The surface covered by this antibody Fv, on a PilZ domain-containing protein from Sphingomonas, ran from a basic stretch near the N-terminus across several strands to the C-terminal end. All structures were modelled, and every effect on binding was a computed judgement of the modelled interface, not a measurement.

Target sequence: MPTSVMNVRPQARRKIFQLGELCLGDRSLRVHLLDVSEGGARLHCPTVLSVGTAVTLRWQQENWRAVVVWAGSNKCGVRFIAPLAHSSIEALTAPL

Starting design: VH: QVQLQQSGAELMNPGASVKISCKSTGYTSRYYEIEWVKQRPGHGLEWMGEIYPIAGLTNHNEKFKGKAIFTADASSNTAYMELSSLTSEDSAVYYCARTELYAEILLEYWGQGTLVTVSA VL: DVLMTQTPLSLPVSLGDQASISCRSSQTLDLFPGSTDLEWYLQKPGQSPKLLIYKVSNRASGVPDRVSGSGSGTDFTLKISRVEAEDLGVYYCFQDLFSPATFGGGTKLEIK

A model of the two together, with the target as the first chain:
């Protein structure tokens, strides 16, 4: 990838406001997706989660495996195990 | 173009409470957040927290939890911050800033600031 | 909390000089590829902060191309190729990847 492309990407992280579900073992938590990129998301999550927790983020018919990489202040950041498809990002960032 | 208009300067006694307003005009989208920033005289900018008016969701810098309360009236595009138990450490200019959801820019629009002065 | 360290704290220049301002974060801001939300603001005396640069290197509307941003990881730089009077003020870097969001301490660009 050319160095000049590294600073501007079509799937850059965007602020959003989407209702989703965070699944952890036999629990599921209602969350809001606050921003999203191919590699991760920030969530409003009232339940405090431990860093390193494996989760599945559900949105509509999509399920994305992720790991909690930071948590606190009713928010957490998750890193997706596999990058989100371009079509998923477009769907998440389209107004309803 | 969005503009943010904040309420006017306040001179307050120690121990009192003050409520600052931040009204958005020129754009009517419900998809935004309002963030609050403190600037003490001779100091830099300090992020205090945020509110998503569409759902009333708030997030605090832990330093200001218990000091600041964020509320909003989404129908009038107005957000509020209430500061309680005022001390001289609360004397500052307080800014609101607006981040559009479904966009890439953070803190794109800023209010003019509200000076709060807490007398001795 | 992510600490954002700006250097220098004060940068005296002559009009026409190049200016370079450093911002270093205590944690990498490249956690998610293509999503580095490092921004730069200018606050002129008596005014609110104004956005200059978003996502490391993108100029906000109305910002002249003599103002540029670059960097990655923990190291970010704002450059002004030819300082003009309208560039004077305090520059702040900002991150909102980690909560709480944090600003750098500021760099005052002023005339010698």
């Amino acid at each position: 990838m050319p160095t000049s492309v590294m600073n501007v990407r079509p799937q850059a992280r965007r602020k959003i406001f989407q209702l989703g579900e965070l699944c952890l073992g036999d629990r599921s938590l209602r969350v809001h997706l606050l921003d999203v990129s191919e590699g991760g998301a920030r969530l409003h999550c009232p339940t405090v989660l431990s860093v390193g927790t494996a989760v599945t983020l559900r949105w509509q018919q999509e399920n994305w495996r992720a790991v909690v990489v930071w948590a606190g202040s009713n928010k957490c950041g998750v890193r997706f195990i596999a990058p989100l498809a371009h079509s998923s990002i477009e769907a998440l960032t389209a107004p309803l | 173009q969005v503009q943010l208009q904040q309420s006017g300067a306040e001179l307050m006694n120690p121990g009192a409470s003050v409520k600052i307003s931040c009204k958005s005009t020129g754009y009517t989208s419900r998809y935004y957040e309002i963030e609050w920033v403190k600037q003490r005289p001779g100091h830099g900018l300090e992020w205090m927290g945020e509110i998503y008016p569409i759902a009333g969701l708030t997030n605090h810098n832990e330093k200001f939890k218990g000091k600041a309360i964020f509320t909003a009236d989404a129908s009038s595009n107005t957000a509020y911050m209430e500061l309680s138990s005022l001390t001289s450490e609360d004397s500052a200019v307080y800014y609101c800033a607006r981040t559009e959801l479904y966009a890439e820019i953070l803190l794109e629009y800023w209010g003019q600031g509200t000076l709060v002065t807490v007398s001795a | 909390d992510v600490l954002m360290t700006q250097t220098p704290l004060s940068l005296p220049v002559s009009l026409g000089d190049q200016a370079s301002i450093s911002c270093r974060s205590s944690q990498t801001l490249d956690l998610f590829p293509g999503s580095t939300d490092l921004e730069w603001y200018l606050q002129k005396p008596g005014q609110s902060p104004k956005l200059l640069i978003y996502k490391v290197s993108n100029r906000a509307s109305g910002v002249p191309d003599r103002v540029s941003g670059s960097g990655s990881g923990t190291d970010f730089t704002l450059k002004i190729s030819r300082v003009e009077a309208e560039d004077l003020g305090v520059y702040y870097c900002f991150q909102d990847l980690f909560s709480p969001a944090t600003f750098g301490g500021g760099t005052k660009l002023e005339i010698k």

Numbering is sequential along each chain. Binder residues are marked heavy or light, and unmarked residues belong to the target. Each candidate was built on the baseline, the best design up to that point, and compared with it.

Under light S99D, the predicted affinity did not move appreciably. The serine in CDR-L3 had rested against W70; the aspartate kept that contact and reached K75, but formed no salt bridge with it. Proximity to the lysine was apparently not enough, and the starting design remained the baseline.

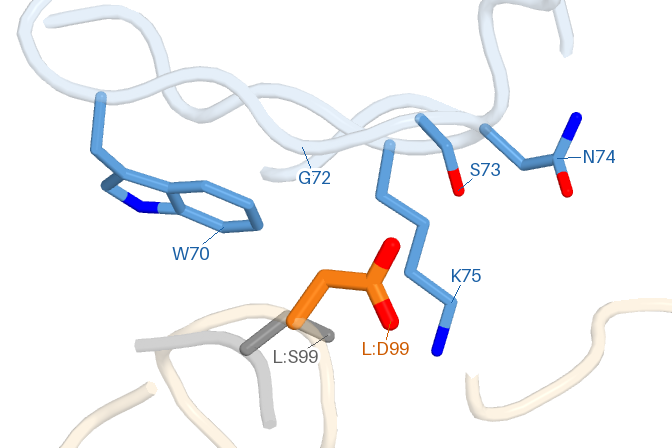
Light S99D beside W70, N74 and K75, with the old side chain in gray, the new one in orange and target residues in blue. The close-ups each come from a single predicted structure, whose polar contacts are dashed; the text goes by what most predictions agree on, which may be fewer bonds.

After light L31M and light D96L, the binder was predicted to hold the target far more loosely than the baseline did. No reliable complex emerged. Light L31 had touched V69, while light D96 had formed salt bridges with both K15 and R42. Leucine cannot pair with either charge, making that replacement the likelier cause, although the two were not tested separately.

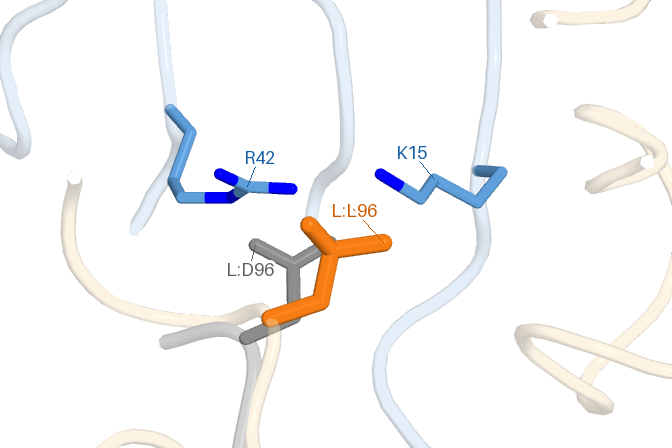
Light D96L near K15 and R42, with the candidate laid onto the baseline pose.

Versus the baseline, the candidate with heavy E33R, heavy Y52E and light L31P was predicted to bind far worse. The model could not place it with confidence. Heavy E33 had paired with K15, heavy Y52 had lain against F17 and L34, and light L31 had met V69. A reversed charge, an acid on a hydrophobic patch and a proline constraining CDR-L1 could each have done harm.

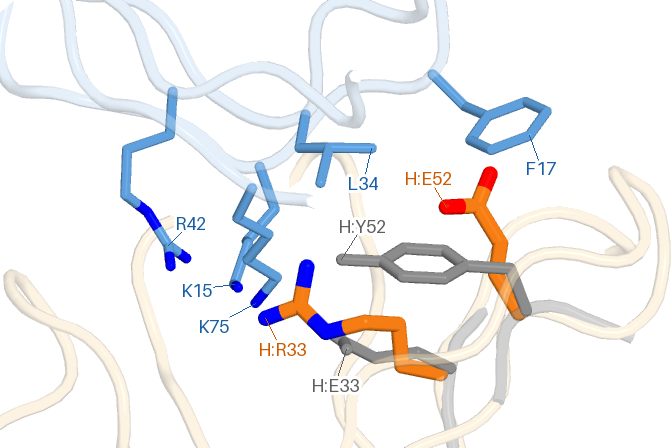
Heavy Y52E and heavy E33R near K15, F17 and L34, overlaid on the baseline pose.

The computed binding call for heavy N59E with light L97Q was essentially no change. The glutamate in CDR-H2 touched K75 as the asparagine had, without a salt bridge. Light L97 had grazed R13, R42 and W70, and the glutamine grazed only W70. Neither added a firm interaction, and the pair was not kept.

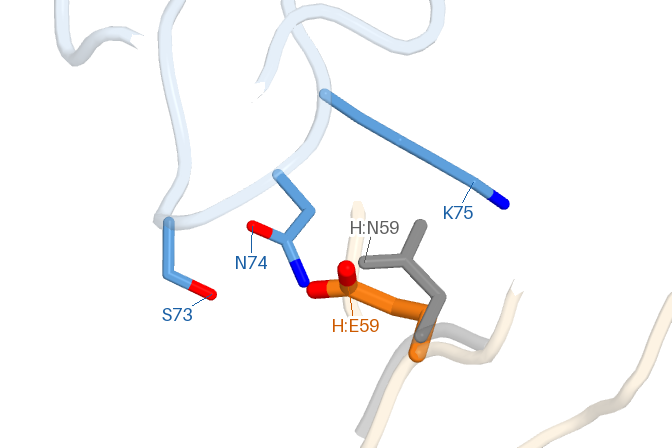
Heavy N59E beside S73, N74 and K75.

Under heavy N59H and heavy Y102M, the predicted affinity fell. The histidine kept contact with K75, reached N74 and hydrogen-bonded to H44. In CDR-H3, the methionine preserved the backbone pairing with K15 and the packing against I16 and T93, and added contacts with R14 and L96. However, it lost the tyrosine's hydrogen bonds to Q18 and the F17 backbone. That loss may have outweighed the additions, though the histidine's share was unknown.

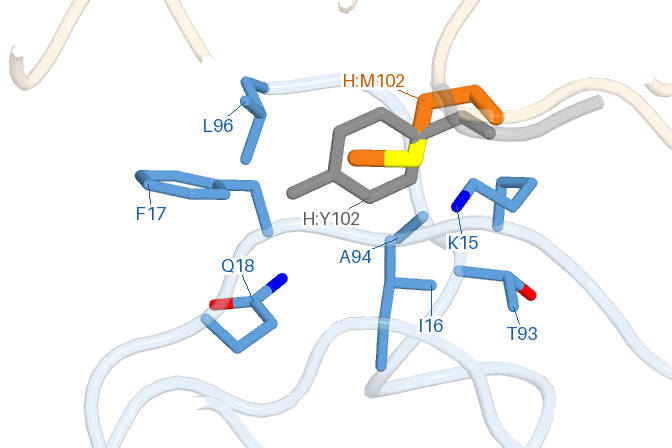
Heavy Y102M among I16, F17, Q18, T93 and L96.

With light D37T and light L97I, the modelled hold on the target was much looser than the baseline's, and no dependable pose was found. Light D37 in CDR-L1 had formed a salt bridge with R13, which threonine cannot supply. Light L97 had made only glancing contacts, but a branched isoleucine could have disturbed the loop beside light D96. The pairing left the cause open.

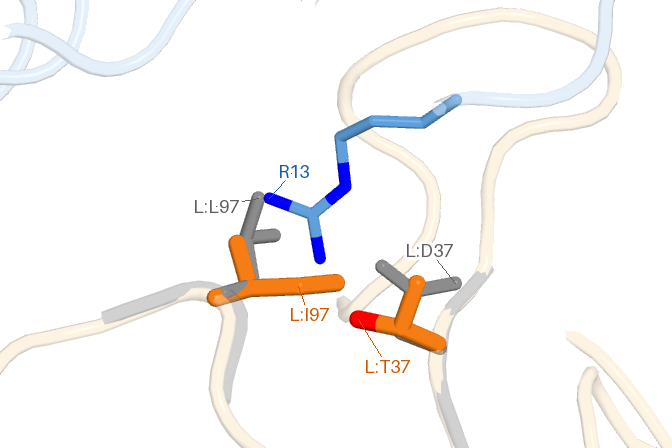
Light L97I and light D37T near R13, superimposed on the baseline pose.

Against the baseline, heavy E33K was predicted to bind far worse. This replacement alone left the complex without a trustworthy arrangement. It removed the CDR-H1 salt bridge to K15 and put a positive charge in its place, suggesting that the target's lysine needed an acidic partner there.

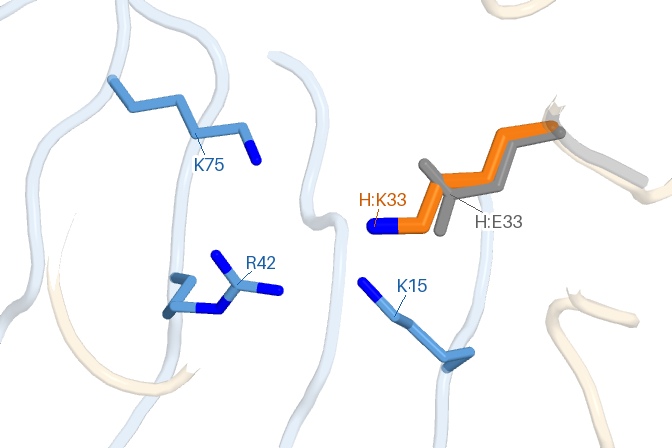
Heavy E33K near K15, R42 and K75, laid onto the baseline pose.

For heavy E50G with light K55R, the computed call was a large loss. Again the model settled on no convincing complex. Glycine removed the salt bridge from heavy E50 to K75. Light K55 had touched A12 and hydrogen-bonded to the R13 backbone, where a bulkier arginine might have fitted poorly. Either or both could have been responsible.

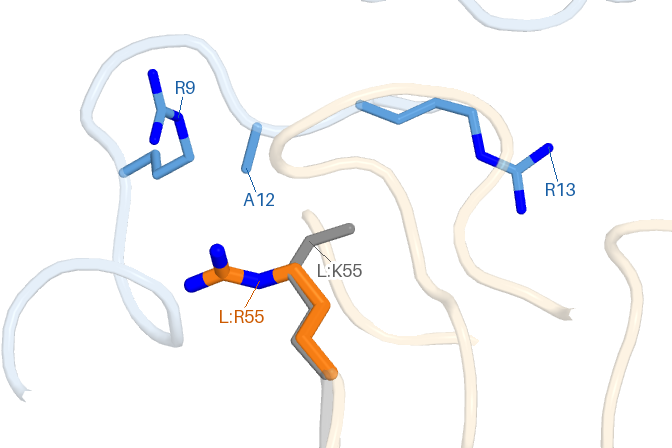
Light K55R near R9, A12 and R13, shown on the baseline pose.

Under heavy E33Y, the predicted affinity dropped sharply, and the pose was again unresolved. Tyrosine gave up the salt bridge to K15 without introducing a positive charge. Repulsion therefore could not explain every result at this position; the missing carboxylate was common to the arginine, lysine and tyrosine candidates.

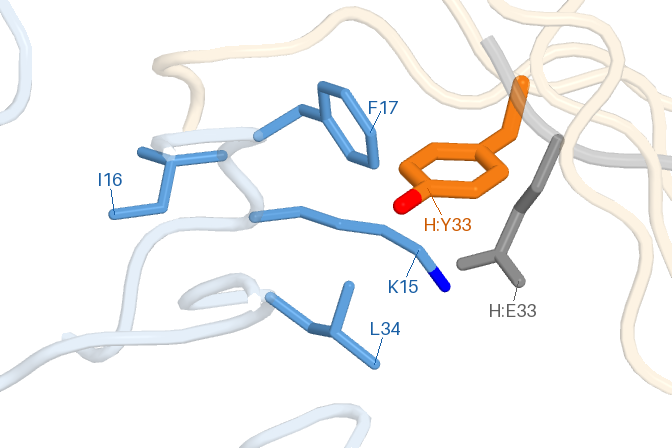
Heavy E33Y with K15, I16, F17 and L34.

After light L97N, the binder was predicted to hold the target more tightly than the baseline did. The asparagine only brushed R42 and W70, much as the leucine had. Elsewhere, the heavy T58 backbone gained hydrogen bonds to H44 and N74, and light S99 reached K75, while the salt bridge from light D37 to R13 dropped out. The local contacts did not explain the gain. Since glutamine had not helped in its paired candidate, a subtle effect on loop shape seemed more plausible than polarity alone. This became the baseline.

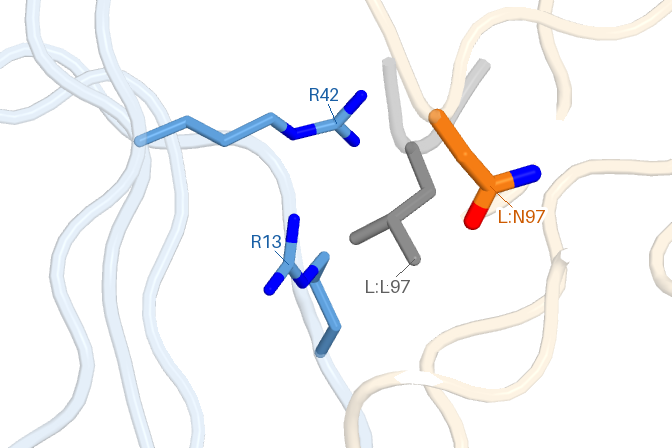
Light L97N near R13 and R42.

Compared with that baseline, the combination of heavy I105E, light P33F and light S99D was predicted to bind better. The proline in CDR-L1 had hardly reached Q11 and S37, whereas the phenylalanine packed against R13, G40 and G77 and made a backbone hydrogen bond to S37. Glycines leave room for a flat ring to approach the backbone, which may have suited it. Light D99 now formed a salt bridge with K75, unlike in its earlier solo test. Heavy position 105 made no lasting contact with either side chain. Credit could not be divided, and all three were carried forward.

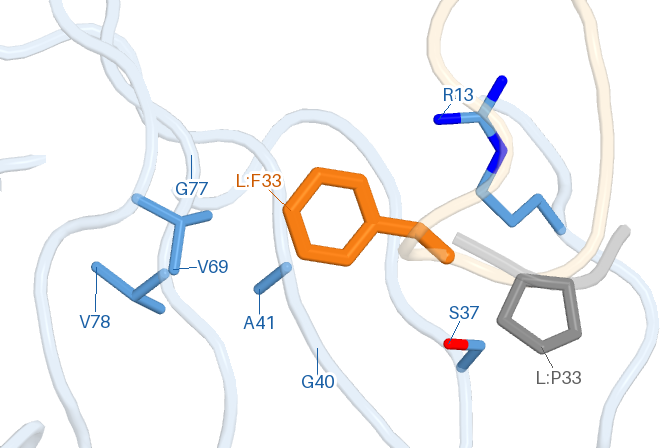
Light P33F near R13, S37, G40 and G77, with the previous binder laid onto the new pose.

The computed call for heavy L57D with heavy T99Y was a large loss, with no credible placement of the binder. Heavy L57 had nestled against F17, H32 and H44, where a short, charged aspartate would be a poor substitute. Heavy T99 had lain against K15, and a tyrosine might have crowded that lysine. Neither explanation was tested alone.

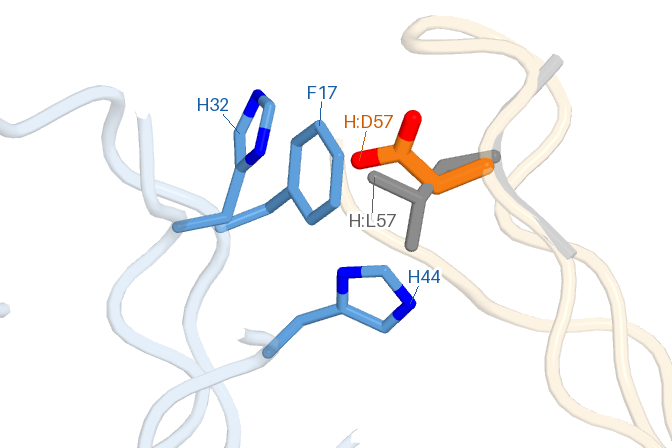
Heavy L57D near F17, H32 and H44, overlaid on the baseline pose.

Under heavy Y102D, the predicted affinity fell steeply. Of the tyrosine's contacts, only the backbone pairing with K15 survived. The packing against I16, T93, A94 and P95 disappeared, along with the hydrogen bonds to Q18 and the F17 backbone. Together with the methionine candidate, this suggested that the site rewarded both the ring's bulk and its hydroxyl.

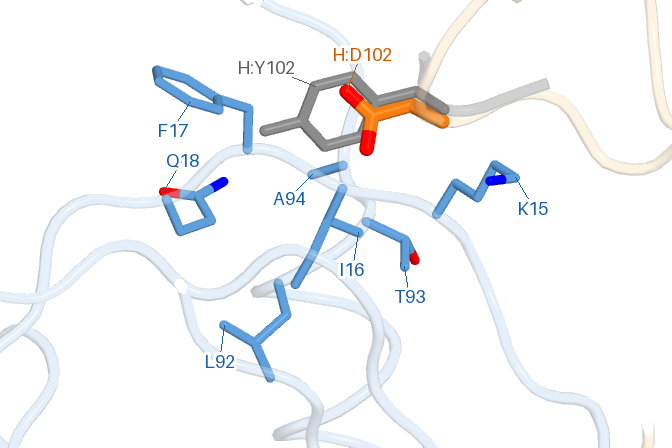
Heavy Y102D among K15, I16, F17, Q18, T93 and A94.

After heavy Y109E and light G34D, the modelled hold on the target was tighter than the baseline's. Neither position had made steady contact, and heavy E109 still made none. Light D34 hydrogen-bonded to the G39 backbone, despite lying near the like-charged E38. The backbones of heavy Y102 and heavy A103 gained hydrogen bonds to R14, while light D37 lost both an unfavorable approach to D35 and a salt bridge with R42. The new hydrogen bonds or the added negative charge facing a basic surface may have helped. Both replacements entered the baseline.

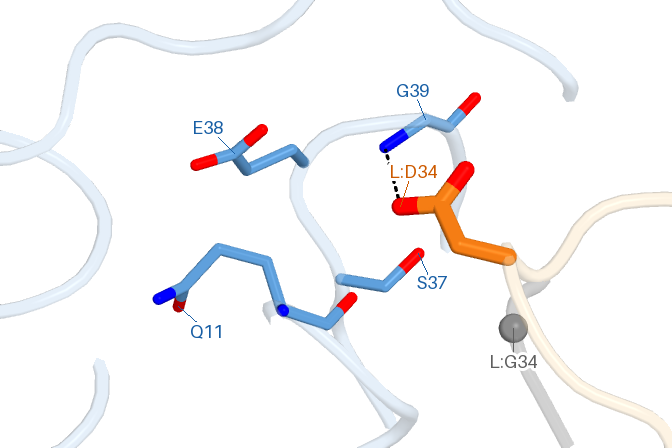
Light G34D near S37, E38 and G39.

Versus the baseline, light F33L with light D99L was predicted to bind worse. Light F33 had by then settled against R13, D35, G40 and A41, and leucine kept none of those contacts reliably. Light L99 still touched K75 but could not form the salt bridge. The result supported keeping the ring and the acid, without showing which mattered more.

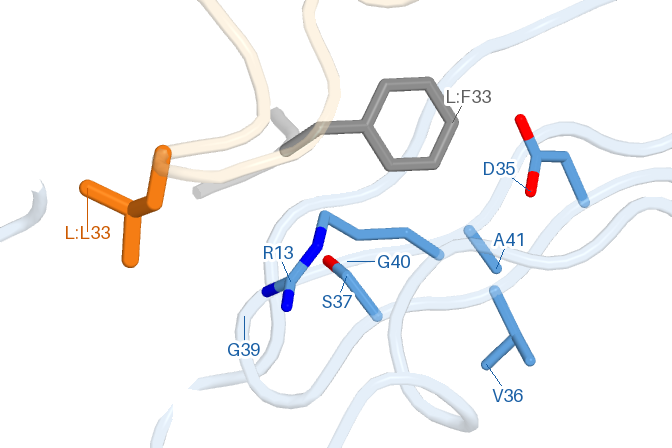
Light F33L near R13, D35, G40 and A41.

The best design overall was the baseline reached with heavy Y109E and light G34D. It also carried heavy I105E and light P33F, L97N and S99D. Its modelled interface was confident, and it was predicted to bind far better than the start.

Final design: VH: QVQLQQSGAELMNPGASVKISCKSTGYTSRYYEIEWVKQRPGHGLEWMGEIYPIAGLTNHNEKFKGKAIFTADASSNTAYMELSSLTSEDSAVYYCARTELYAEELLEEWGQGTLVTVSA VL: DVLMTQTPLSLPVSLGDQASISCRSSQTLDLFFDSTDLEWYLQKPGQSPKLLIYKVSNRASGVPDRVSGSGSGTDFTLKISRVEAEDLGVYYCFQDNFDPATFGGGTKLEIK

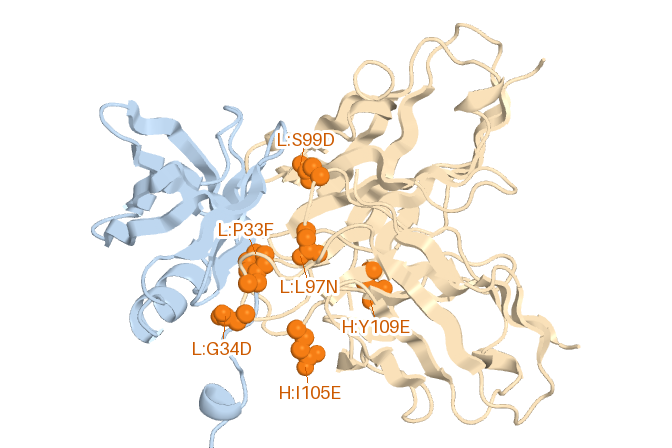
The whole final complex, with the target in pale blue, the binder in pale orange and side chains that differ from the start as orange spheres.

The predictions favored a binder that met this target's basic residues with well-placed acids. The clearest case was heavy E33 opposite K15. Light D96 against K15 and R42, light D37 against R13, and heavy E50 against K75 also looked worth preserving, though they were replaced only in combinations. Light D99 paired with K75 in the later designs but had brought no predicted gain alone.

Around those charges, the predictions favored shape-matched rings and hydrophobic side chains. Foremost was tyrosine at heavy 102, packing against I16 and the C-terminal residues while hydrogen-bonding to Q18 and the F17 backbone. Heavy Y52 and heavy L57 covered F17, and phenylalanine at light 33 lay beside R13 and G40. Asparagine at light 97 was the only replacement predicted to help by itself. The changes to avoid, on these predictions, were removing the acids around K15, crowding that lysine, and putting acids in place of the side chains that covered I16 and F17.